Designing a Minibinder Against a Flavodoxin-like Protein

A phenylalanine on a surface helix is the landmark of this binding site: a large, greasy aromatic ring with nonpolar neighbors on the same helix and charged residues close by. It belongs to a flavodoxin-like domain-containing protein from a Clostridiales bacterium, and the binder is a 91-residue minibinder that lays helices against it.

Target sequence: MKVIIVYYTFGGETRKEAKRLAAELGVGTTLYEVREKKERSVLGSLFKGCYQAMRRKSSDIRTVSVNLGDYDRIIIGAPIWAEHPAPAFNAIVDHLPAGKEVELYFCSGSSGSETSKQGTIEMIEKKGCKVVSYRDVLTGKGLVKEKRTF

Starting binder sequence: MSRKEDLEEWMRLSIKMAAQAGNFDEESYEEFTRKIQPYFDELIAIADNLSDEEFDQKLDELDAKLGAAFEEVLAKMVAQGKSDGKLNLNF

Here is the predicted structure of the unmutated complex.
Amino acid sequence: MKVIIVYYTFGGETRKEAKRLAAELGVGTTLYEVREKKERSVLGSLFKGCYQAMRRKSSDIRTVSVNLGDYDRIIIGAPIWAEHPAPAFNAIVDHLPAGKEVELYFCSGSSGSETSKQGTIEMIEKKGCKVVSYRDVLTGKGLVKEKRTF
Amino acid sequence: MSRKEDLEEWMRLSIKMAAQAGNFDEESYEEFTRKIQPYFDELIAIADNLSDEEFDQKLDELDAKLGAAFEEVLAKMVAQGKSDGKLNLNF
């Protein structure tokens, strides 16, 4: 059984959860961090990033060097911006092959993703996939970039 | 949704997110709104004349101006003793 955790992280919390989950799943779990072509500032996340998330726009991501179709389990992680998954999550969904079961986790401060949950599930279903697990992971860190504090 | 409507929605979101992130009082809220309104008005006025690539470039320029305006307002609040400069990003 081949398992991948594919995730986007801004403040490091989504990566931390990916690593925790990979340790729980054991040896042979692939971790793949998706990165945007252009690094975002905290303010870029606050303004354009939140707008893009709310409008379900995909950001430009670096070439994804894995084929998600090669995996039996696909786990997707992302932060929540303005109650929606960050734009890089939408770009990950664009890479989904049909016929897969997908597990989701989203990291947020306190807002979670309840208001966007159904729309997110529908987006994945339109790819011919099924969401079989959905988690909001409350971390207390929303848009804070790992190296920046105000 | 037209480019005009899209930009108008983004302006409203930007004011909301800035006010919350910076814990703006009424004065700071009004100052931020006054600073950014011309940026949106200028882009709206030409939006229908731009290619998709030109429009995307203008959106990036606008995003940078929003960040700069936010930093100016927040810095003023810090100087006035109204803020410690920390952002409220737990939404």

The landmark is the target's Phe47. Around it on the target's helices lie Leu43, Leu46, Cys50, Tyr51 and Met54, with Lys48 and Arg55 adding positive charge. A nearby loop contributes Trp81, Ala82 and the negatively charged Glu83. In the starting design, binder helix 1 supplies Asp6, Glu9, Trp10, Leu13, Ser14, Met17 and Ala18; helix 2 supplies Phe32; helix 3 supplies Asp60, Asp63, Leu66, Phe70 and Glu71; and a C-terminal loop touches the target's edge. Every structure and every outcome below is calculated from modelled interfaces; none has been measured in an experiment. Each variant is compared with the template, meaning the best design so far.

Variant 1 makes one edit to the starting design, Ala18 to Arg. Ala18 sits on helix 1, where its small side chain rests against the target's Phe47. The variant underperforms the template in silico by a wide margin, so the template is unchanged. The binder shifts in its modelled pose, Arg18 lies against Leu46 instead, and Phe32 loses Phe47. A new salt bridge between the binder's Asp56 and Lys48 does not rescue the prediction. The likely reason is that a long, charged side chain suits this close, nonpolar contact poorly.

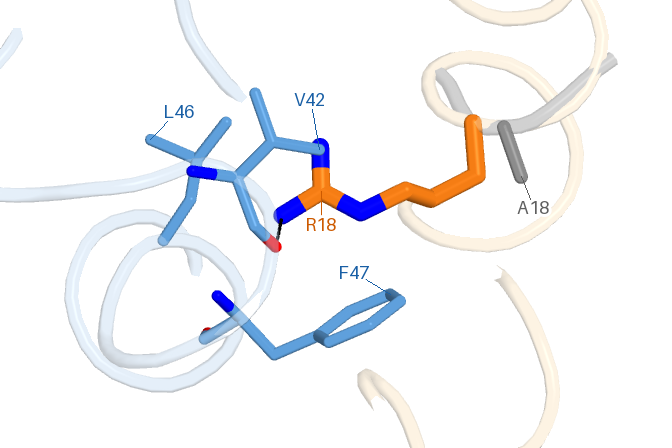
Ala18 to Arg, with the old side chain in gray, the new one in orange and the target's Val42, Leu46 and Phe47 in blue; the old binder is laid onto the new pose. In every panel, a dashed line is a polar contact in that particular model; some don't hold up in repeat predictions, and the text doesn't count them.

Variant 2 combines Glu71 to Asp with Leu87 to Glu. Glu71, on helix 3, lies against the target's Leu43; Leu87, in the C-terminal loop, only grazes Val42. Predicted binding is essentially unchanged, and the template stands. Asp71 has no lasting contact, while Glu87 forms a salt bridge with the target's Arg148. The pose also shifts: the binder's Arg12 pairs with Glu83, but Asp6 loses its hydrogen bond to Tyr51. Gains and losses may cancel, though the paired edits cannot be separated.

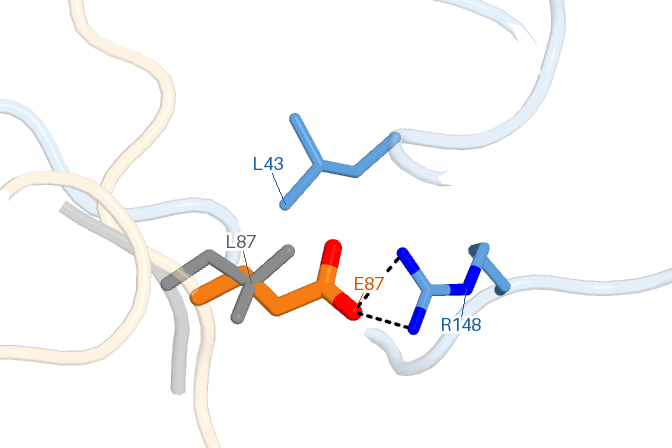
Leu87 to Glu, near the target's Leu43 and Arg148, with the old binder laid onto the new pose.

Variant 3 exchanges two helix 1 residues, Trp10 to Phe and Met17 to Phe. Trp10 covers the target's Phe47, Lys48 and Tyr51, while Met17 touches Leu46 and Cys50. The variant outperforms the template in silico, and both edits are carried forward. In the shifted pose, Phe10 meets Phe47, Tyr51 and Met54, and Phe17 meets Leu46 and Phe47. Arg12 now forms a salt bridge with Glu83, although Asp6 again loses its hydrogen bond to Tyr51. Aromatic rings plausibly suit this nonpolar surface, but the gain belongs to the pair, not to either edit alone.

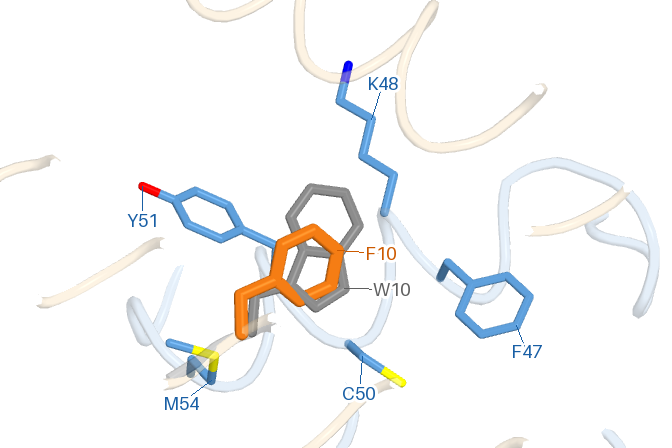
Trp10 to Phe, with the target's Phe47, Lys48, Cys50, Tyr51 and Met54, and the old binder laid onto the new pose.

Variant 4 changes Phe10 to Trp on helix 1 and Asp63 to Ala on helix 3. Phe10 covers Phe47, Tyr51 and Met54. Asp63 uses its side chain to hydrogen-bond to the target's backbone at Ser45, Phe47 and Lys48. The result is level with the template, which is kept. Trp10 retains all three of Phe10's contacts and adds a side-chain hydrogen bond to the backbone of Phe47; Ala63 keeps only its packing against Lys48. One polar gain may offset the polar losses, but the combination leaves this unproven.

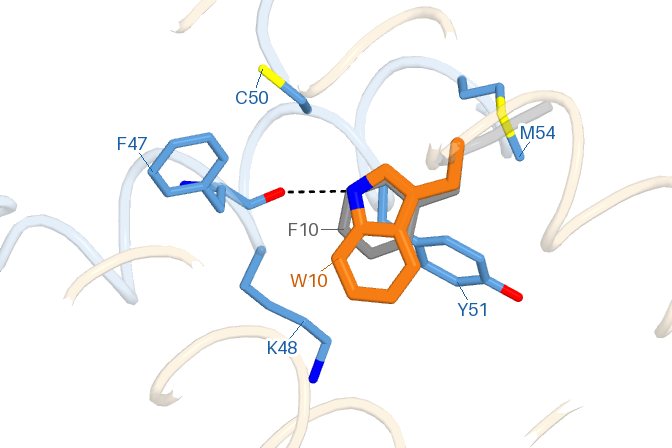
Phe10 to Trp, with the target's Phe47, Lys48, Cys50, Tyr51 and Met54.

Variant 5 pairs Arg12 to Pro with Asp63 to Glu. Arg12, on helix 1, forms a salt bridge with the target's Glu83, and Asp63 holds the backbone hydrogen bonds just described. Predicted binding is far weaker, and the template stays. Pro12 makes no lasting contact, while Glu63 hydrogen-bonds to the backbone of Gly44 and rests against Phe47. Proline is generally a poor fit inside a helix, which may explain much of the loss, but neither edit is tested alone here.

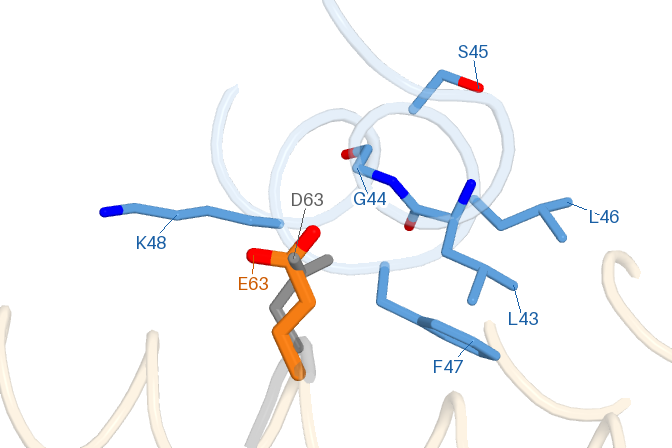
Asp63 to Glu, with the target's Leu43, Gly44, Ser45, Leu46, Phe47 and Lys48.

Variant 6 makes a single edit on helix 3, Leu66 to Lys. Leu66 presses its nonpolar side chain against Phe47. The variant falls far short of the template in silico and is set aside. Lys66 still touches Phe47, so the contact survives in name; meanwhile, the salt bridge between Arg12 and Glu83 disappears. The likely reason is that a charged side chain pays a price for sitting against a greasy ring.

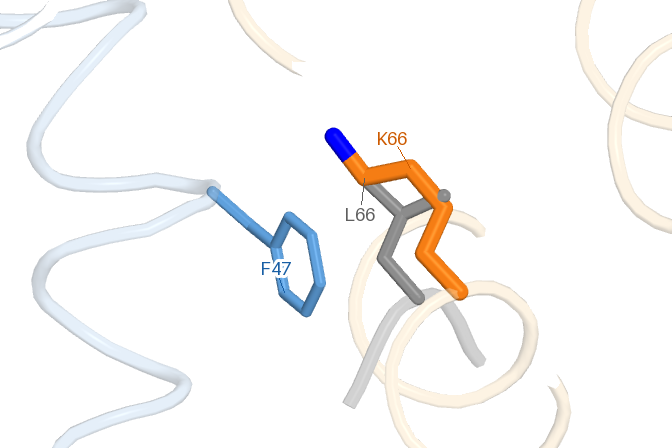
Leu66 to Lys, beside the target's Phe47.

Variant 7 joins Ser14 to Val on helix 1 with Asn90 to Leu in the C-terminal loop. Ser14 lies against Phe47; Asn90 touches Thr139 and hydrogen-bonds to it through the binder's backbone. Predicted binding is about equal to the template's, so neither edit is kept. Val14 still meets Phe47, and Leu90 keeps the backbone hydrogen bond while its side chain moves to Gly109. That bond does not depend on the side chain, which may be why the loop tolerates the exchange.

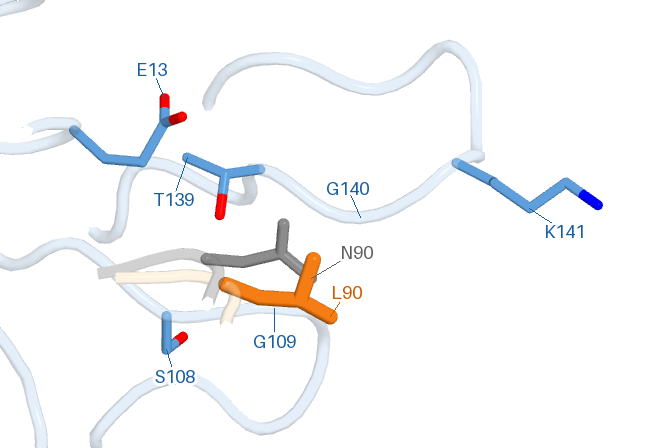
Asn90 to Leu, with the target's Glu13, Ser108, Gly109, Thr139, Gly140 and Lys141.

Variant 8 makes one edit, Phe10 to Gly. In the template, Phe10 covers Phe47, Tyr51 and Met54 from helix 1. Predicted binding is far weaker, and Phe10 remains. Gly10 scarcely reaches Phe47, and although the binder's Leu7, Phe40 and Leu59 now touch that ring, Ser14 and Phe17 lose it. Glycine has no side chain to replace the lost aromatic surface, which probably accounts for the result.

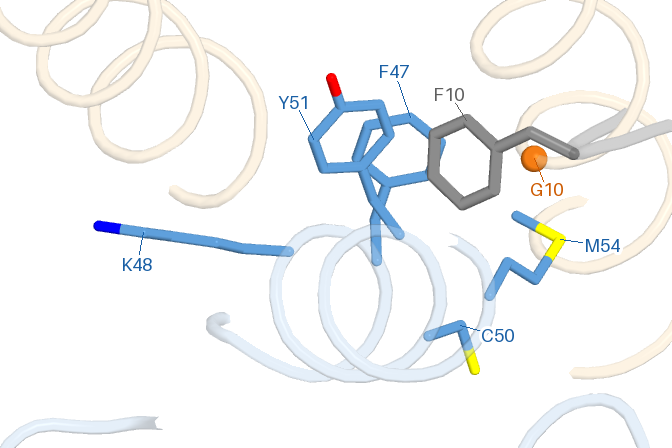
Phe10 to Gly, with the target's Phe47, Lys48, Cys50, Tyr51 and Met54.

Variant 9 tests Asp63 to Tyr alone. Asp63, on helix 3, hydrogen-bonds through its side chain to the backbone of Ser45, Phe47 and Lys48. The variant outperforms the template in silico, and Tyr63 joins the two phenylalanines in the new template. Those hydrogen bonds are gone, but Tyr63 spreads over Gly44, Phe47, Lys48 and Tyr51, while Phe10 and Phe17 both reach Cys50. A broad aromatic side chain appears to be worth more here than a small acid's polar contacts.

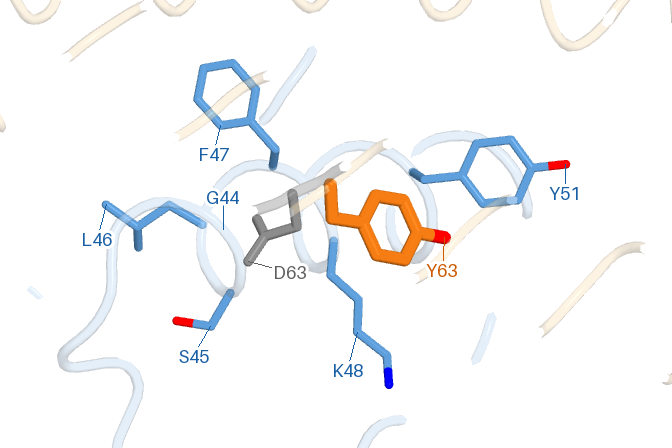
Asp63 to Tyr, with the target's Gly44, Ser45, Leu46, Phe47, Lys48 and Tyr51.

Variant 10 changes Ser14 to Thr on helix 1 and Phe55 to Leu on helix 3. Ser14 rests against Phe47, while Phe55 makes only slight contact with Tyr51. The outcome matches the template's, which is retained. Thr14 keeps the contact with Phe47; Leu55 has none that lasts. Threonine is only a little larger than serine and Phe55 contributes little to begin with, so a small net effect is unsurprising.

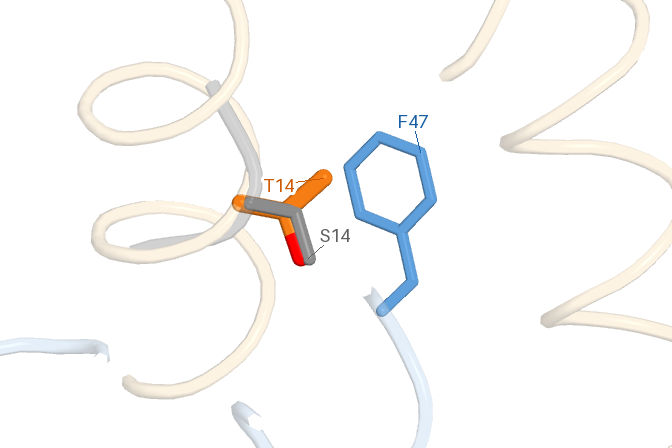
Ser14 to Thr, beside the target's Phe47.

Variant 11 pairs Gln20 to Ala on helix 1 with Tyr63 to Phe on helix 3. Gln20 lightly touches the target's Ser110, and Tyr63 covers Gly44, Phe47, Lys48 and Tyr51. Predicted binding holds steady, and the template is not replaced. Ala20 still grazes Ser110; Phe63 loses Gly44 but keeps the other three contacts. This suggests that the ring at position 63 matters more than its hydroxyl group, with the caution that two edits change together.

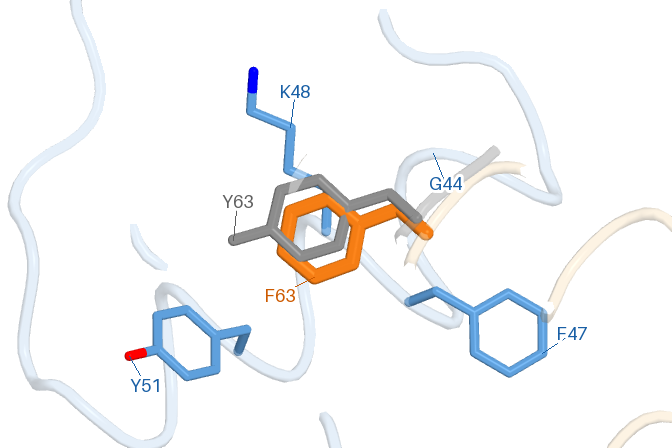
Tyr63 to Phe, with the target's Gly44, Phe47, Lys48 and Tyr51.

Variant 12 replaces two charged residues on helix 1, Asp6 to Met and Arg12 to Tyr. Asp6 packs against Met54 and Arg55 and forms a salt bridge with Arg55; Arg12 forms one with Glu83. The variant performs on a par with the template in silico, and the charged pair is kept. Met6 lies against Tyr51 and Arg55, while Tyr12 has little hold on Glu83. Nonpolar contact may compensate for the lost charge pairing, at least when both positions change at once.

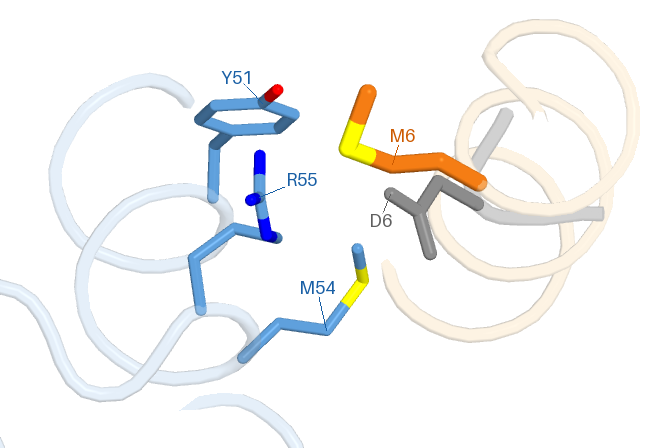
Asp6 to Met, with the target's Tyr51, Met54 and Arg55.

Variant 13 makes two edits on helix 3, Leu66 to Met and Phe70 to Pro. Leu66 lies against Phe47, and Phe70 spans Leu43 and Phe47. Predicted binding is much weaker than the template's, so both original residues stay. The model does not settle on a trustworthy placement, and new contacts cannot be read from it. Proline's tendency to disrupt helices is a plausible cause, but the effect of methionine is not isolated.

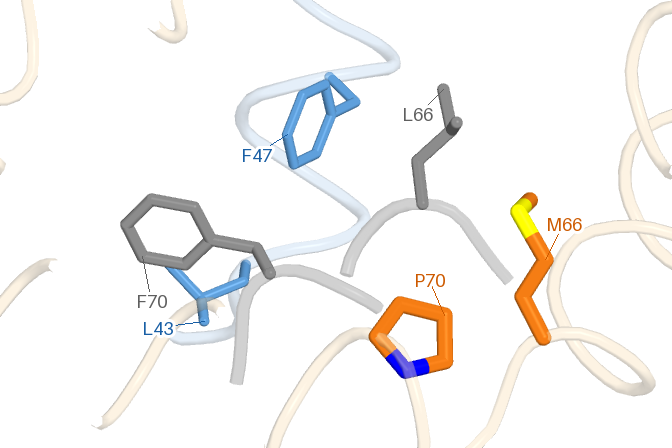
Phe70 to Pro and Leu66 to Met, with the target's Leu43 and Phe47, and the variant laid onto the earlier design's pose.

Variant 14 makes the single edit Leu59 to Ser. Leu59, on helix 3, packs against the target's Tyr51. The variant underperforms the template in silico, though not as severely as the worst cases above, and Leu59 is retained. Ser59 makes no lasting contact. Asp6 moves onto Tyr51 and Phe10 regains Phe47, yet Tyr63 loses Gly44. A small polar side chain probably cannot replace leucine's nonpolar cover.

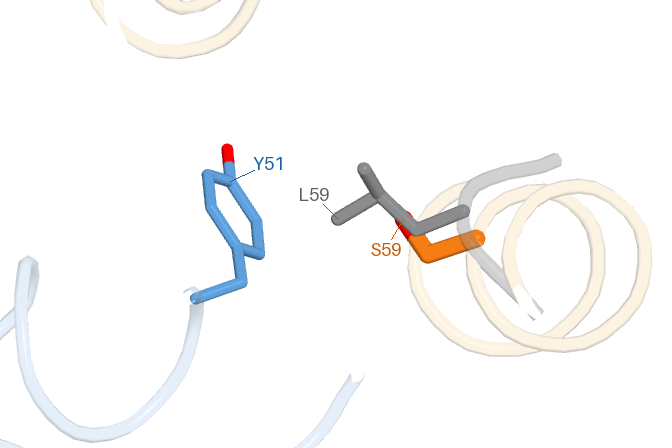
Leu59 to Ser, beside the target's Tyr51.

Variant 15 edits the binder's last residue, Phe91 to Leu. Phe91 packs against the target's Phe10, Pro79 and Trp81, and its backbone hydrogen-bonds with the backbone of Gly11. The prediction barely moves, and Phe91 stays. Leu91 preserves the backbone bond and the contact with Trp81 but gives up the other two. A smaller nonpolar side chain seems sufficient here.

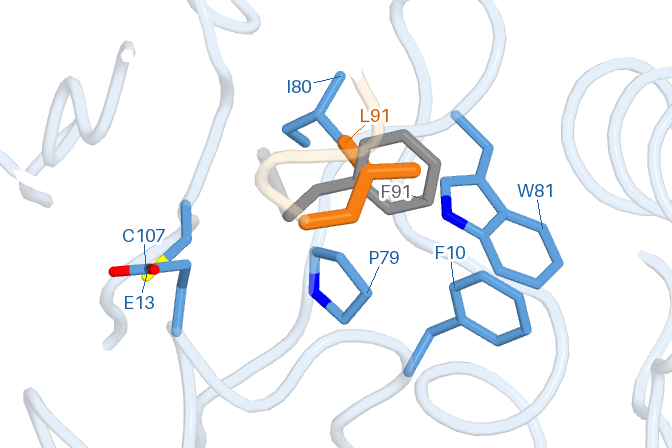
Phe91 to Leu, with the target's Phe10, Glu13, Pro79, Ile80, Trp81 and Cys107.

Variant 16 reverses a charge on helix 1, Glu9 to Arg. Glu9 packs against Met54 but sits near the target's Glu83, which carries the same negative charge. The variant neither gains nor loses appreciably in silico, so Glu9 remains. Arg9 keeps Met54 and hydrogen-bonds to His84, but Arg12 loses its salt bridge with Glu83. Relief from like charges may be offset by that loss.

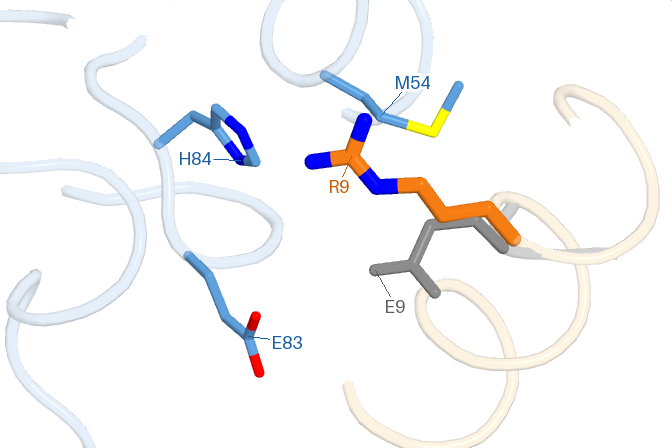
Glu9 to Arg, with the target's Met54, Glu83 and His84.

Variant 17 combines Asp6 to Glu on helix 1 with Leu89 to Lys in the C-terminal loop. Asp6 packs against Met54 and Arg55 and pairs with Arg55's charge; Leu89 touches the target's Phe10. Predicted binding is stronger, and both edits enter the template. Glu6 keeps the salt bridge with Arg55 and adds a hydrogen bond to Tyr51, whereas Lys89 only brushes Gly11 and Glu13. Nearby, Leu87 gains Leu43. The longer acid may reach its partners better, but the contribution of Lys89 remains unresolved.

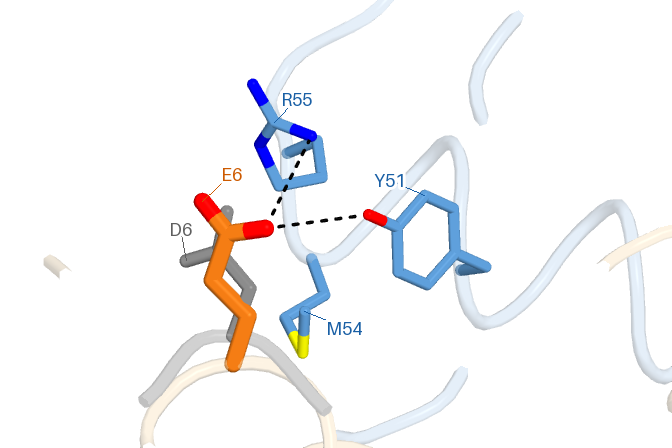
Asp6 to Glu, with the target's Tyr51, Met54 and Arg55.

Variant 18 pairs Glu6 to Ala with Leu59 to Asn. Glu6 forms the salt bridge with Arg55 and the hydrogen bond to Tyr51; Leu59 packs against Tyr51. The variant is far behind the template in silico, which therefore stands. No reliable placement emerges, so its contacts remain unknown. Losing an acid and a nonpolar side chain together fits the poor prediction, and Leu59 to Ser already points to a cost at position 59; the share due to Ala6 is unknown.

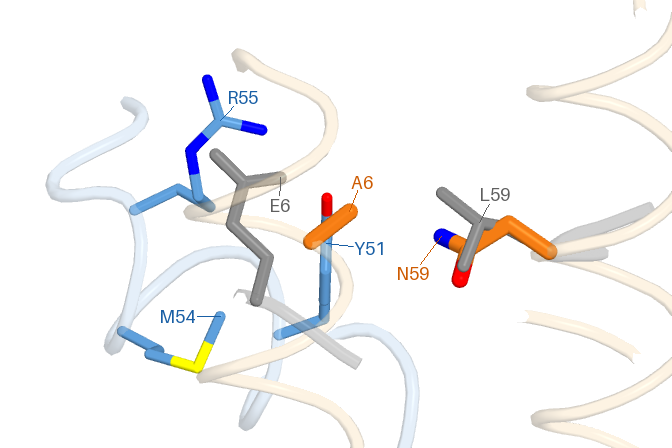
Glu6 to Ala and Leu59 to Asn, with the target's Tyr51, Met54 and Arg55, and the variant laid onto the earlier design's pose.

The best design overall is the template that emerges from variant 17. It carries Asp6 to Glu, Trp10 to Phe, Met17 to Phe, Asp63 to Tyr and Leu89 to Lys, and its predicted binding is far stronger than that of the starting design.

Final binder sequence: MSRKEELEEFMRLSIKFAAQAGNFDEESYEEFTRKIQPYFDELIAIADNLSDEEFDQKLDELYAKLGAAFEEVLAKMVAQGKSDGKLNKNF

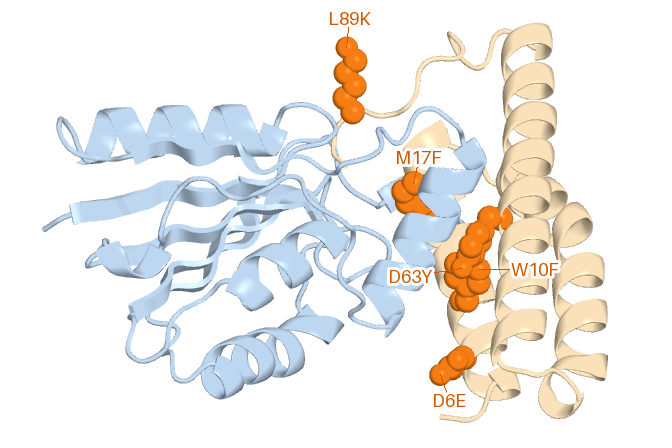
The whole final complex, with the target in pale blue, the binder in pale orange and the side chains that differ from the start shown as orange spheres.

What this target wants, according to the predictions, is a nonpolar, largely aromatic surface laid over Phe47 and its neighbors, with charge kept to the rim. Position 10 favors a large aromatic: glycine is costly, while tryptophan, tested alongside another edit, holds level with phenylalanine. Position 63 favors a broad ring, and tyrosine's advantage over aspartate is isolated; phenylalanine also appears acceptable. Phenylalanine at position 17 belongs to a favorable pair, so its own value is uncertain.

Positions 59 and 66 favor leucine. Serine at 59 and lysine at 66 each weaken the prediction when tested alone, the lysine severely. Position 18 needs a small side chain, since arginine there is very unfavorable. Position 14 is more forgiving: small side chains such as serine, threonine and valine all seem to serve.

At the rim, an acid at position 6 can pair with Arg55, and glutamate appears in the best design, but methionine's level result, obtained with a second edit, suggests that charge is not the only solution. Arg12 complements Glu83, yet that salt bridge can be lost without a clear penalty. Position 9 tolerates either charge. In the C-terminal loop, backbone hydrogen bonds persist through side-chain changes at 90 and 91, leaving room for variation there.

The predictions advise against placing charge on the Phe47 surface and against stripping away the side chains that cover Phe47 and Tyr51. Proline inside helix 1 or helix 3 also deserves caution: both variants containing it fare very badly, although each carries a second edit.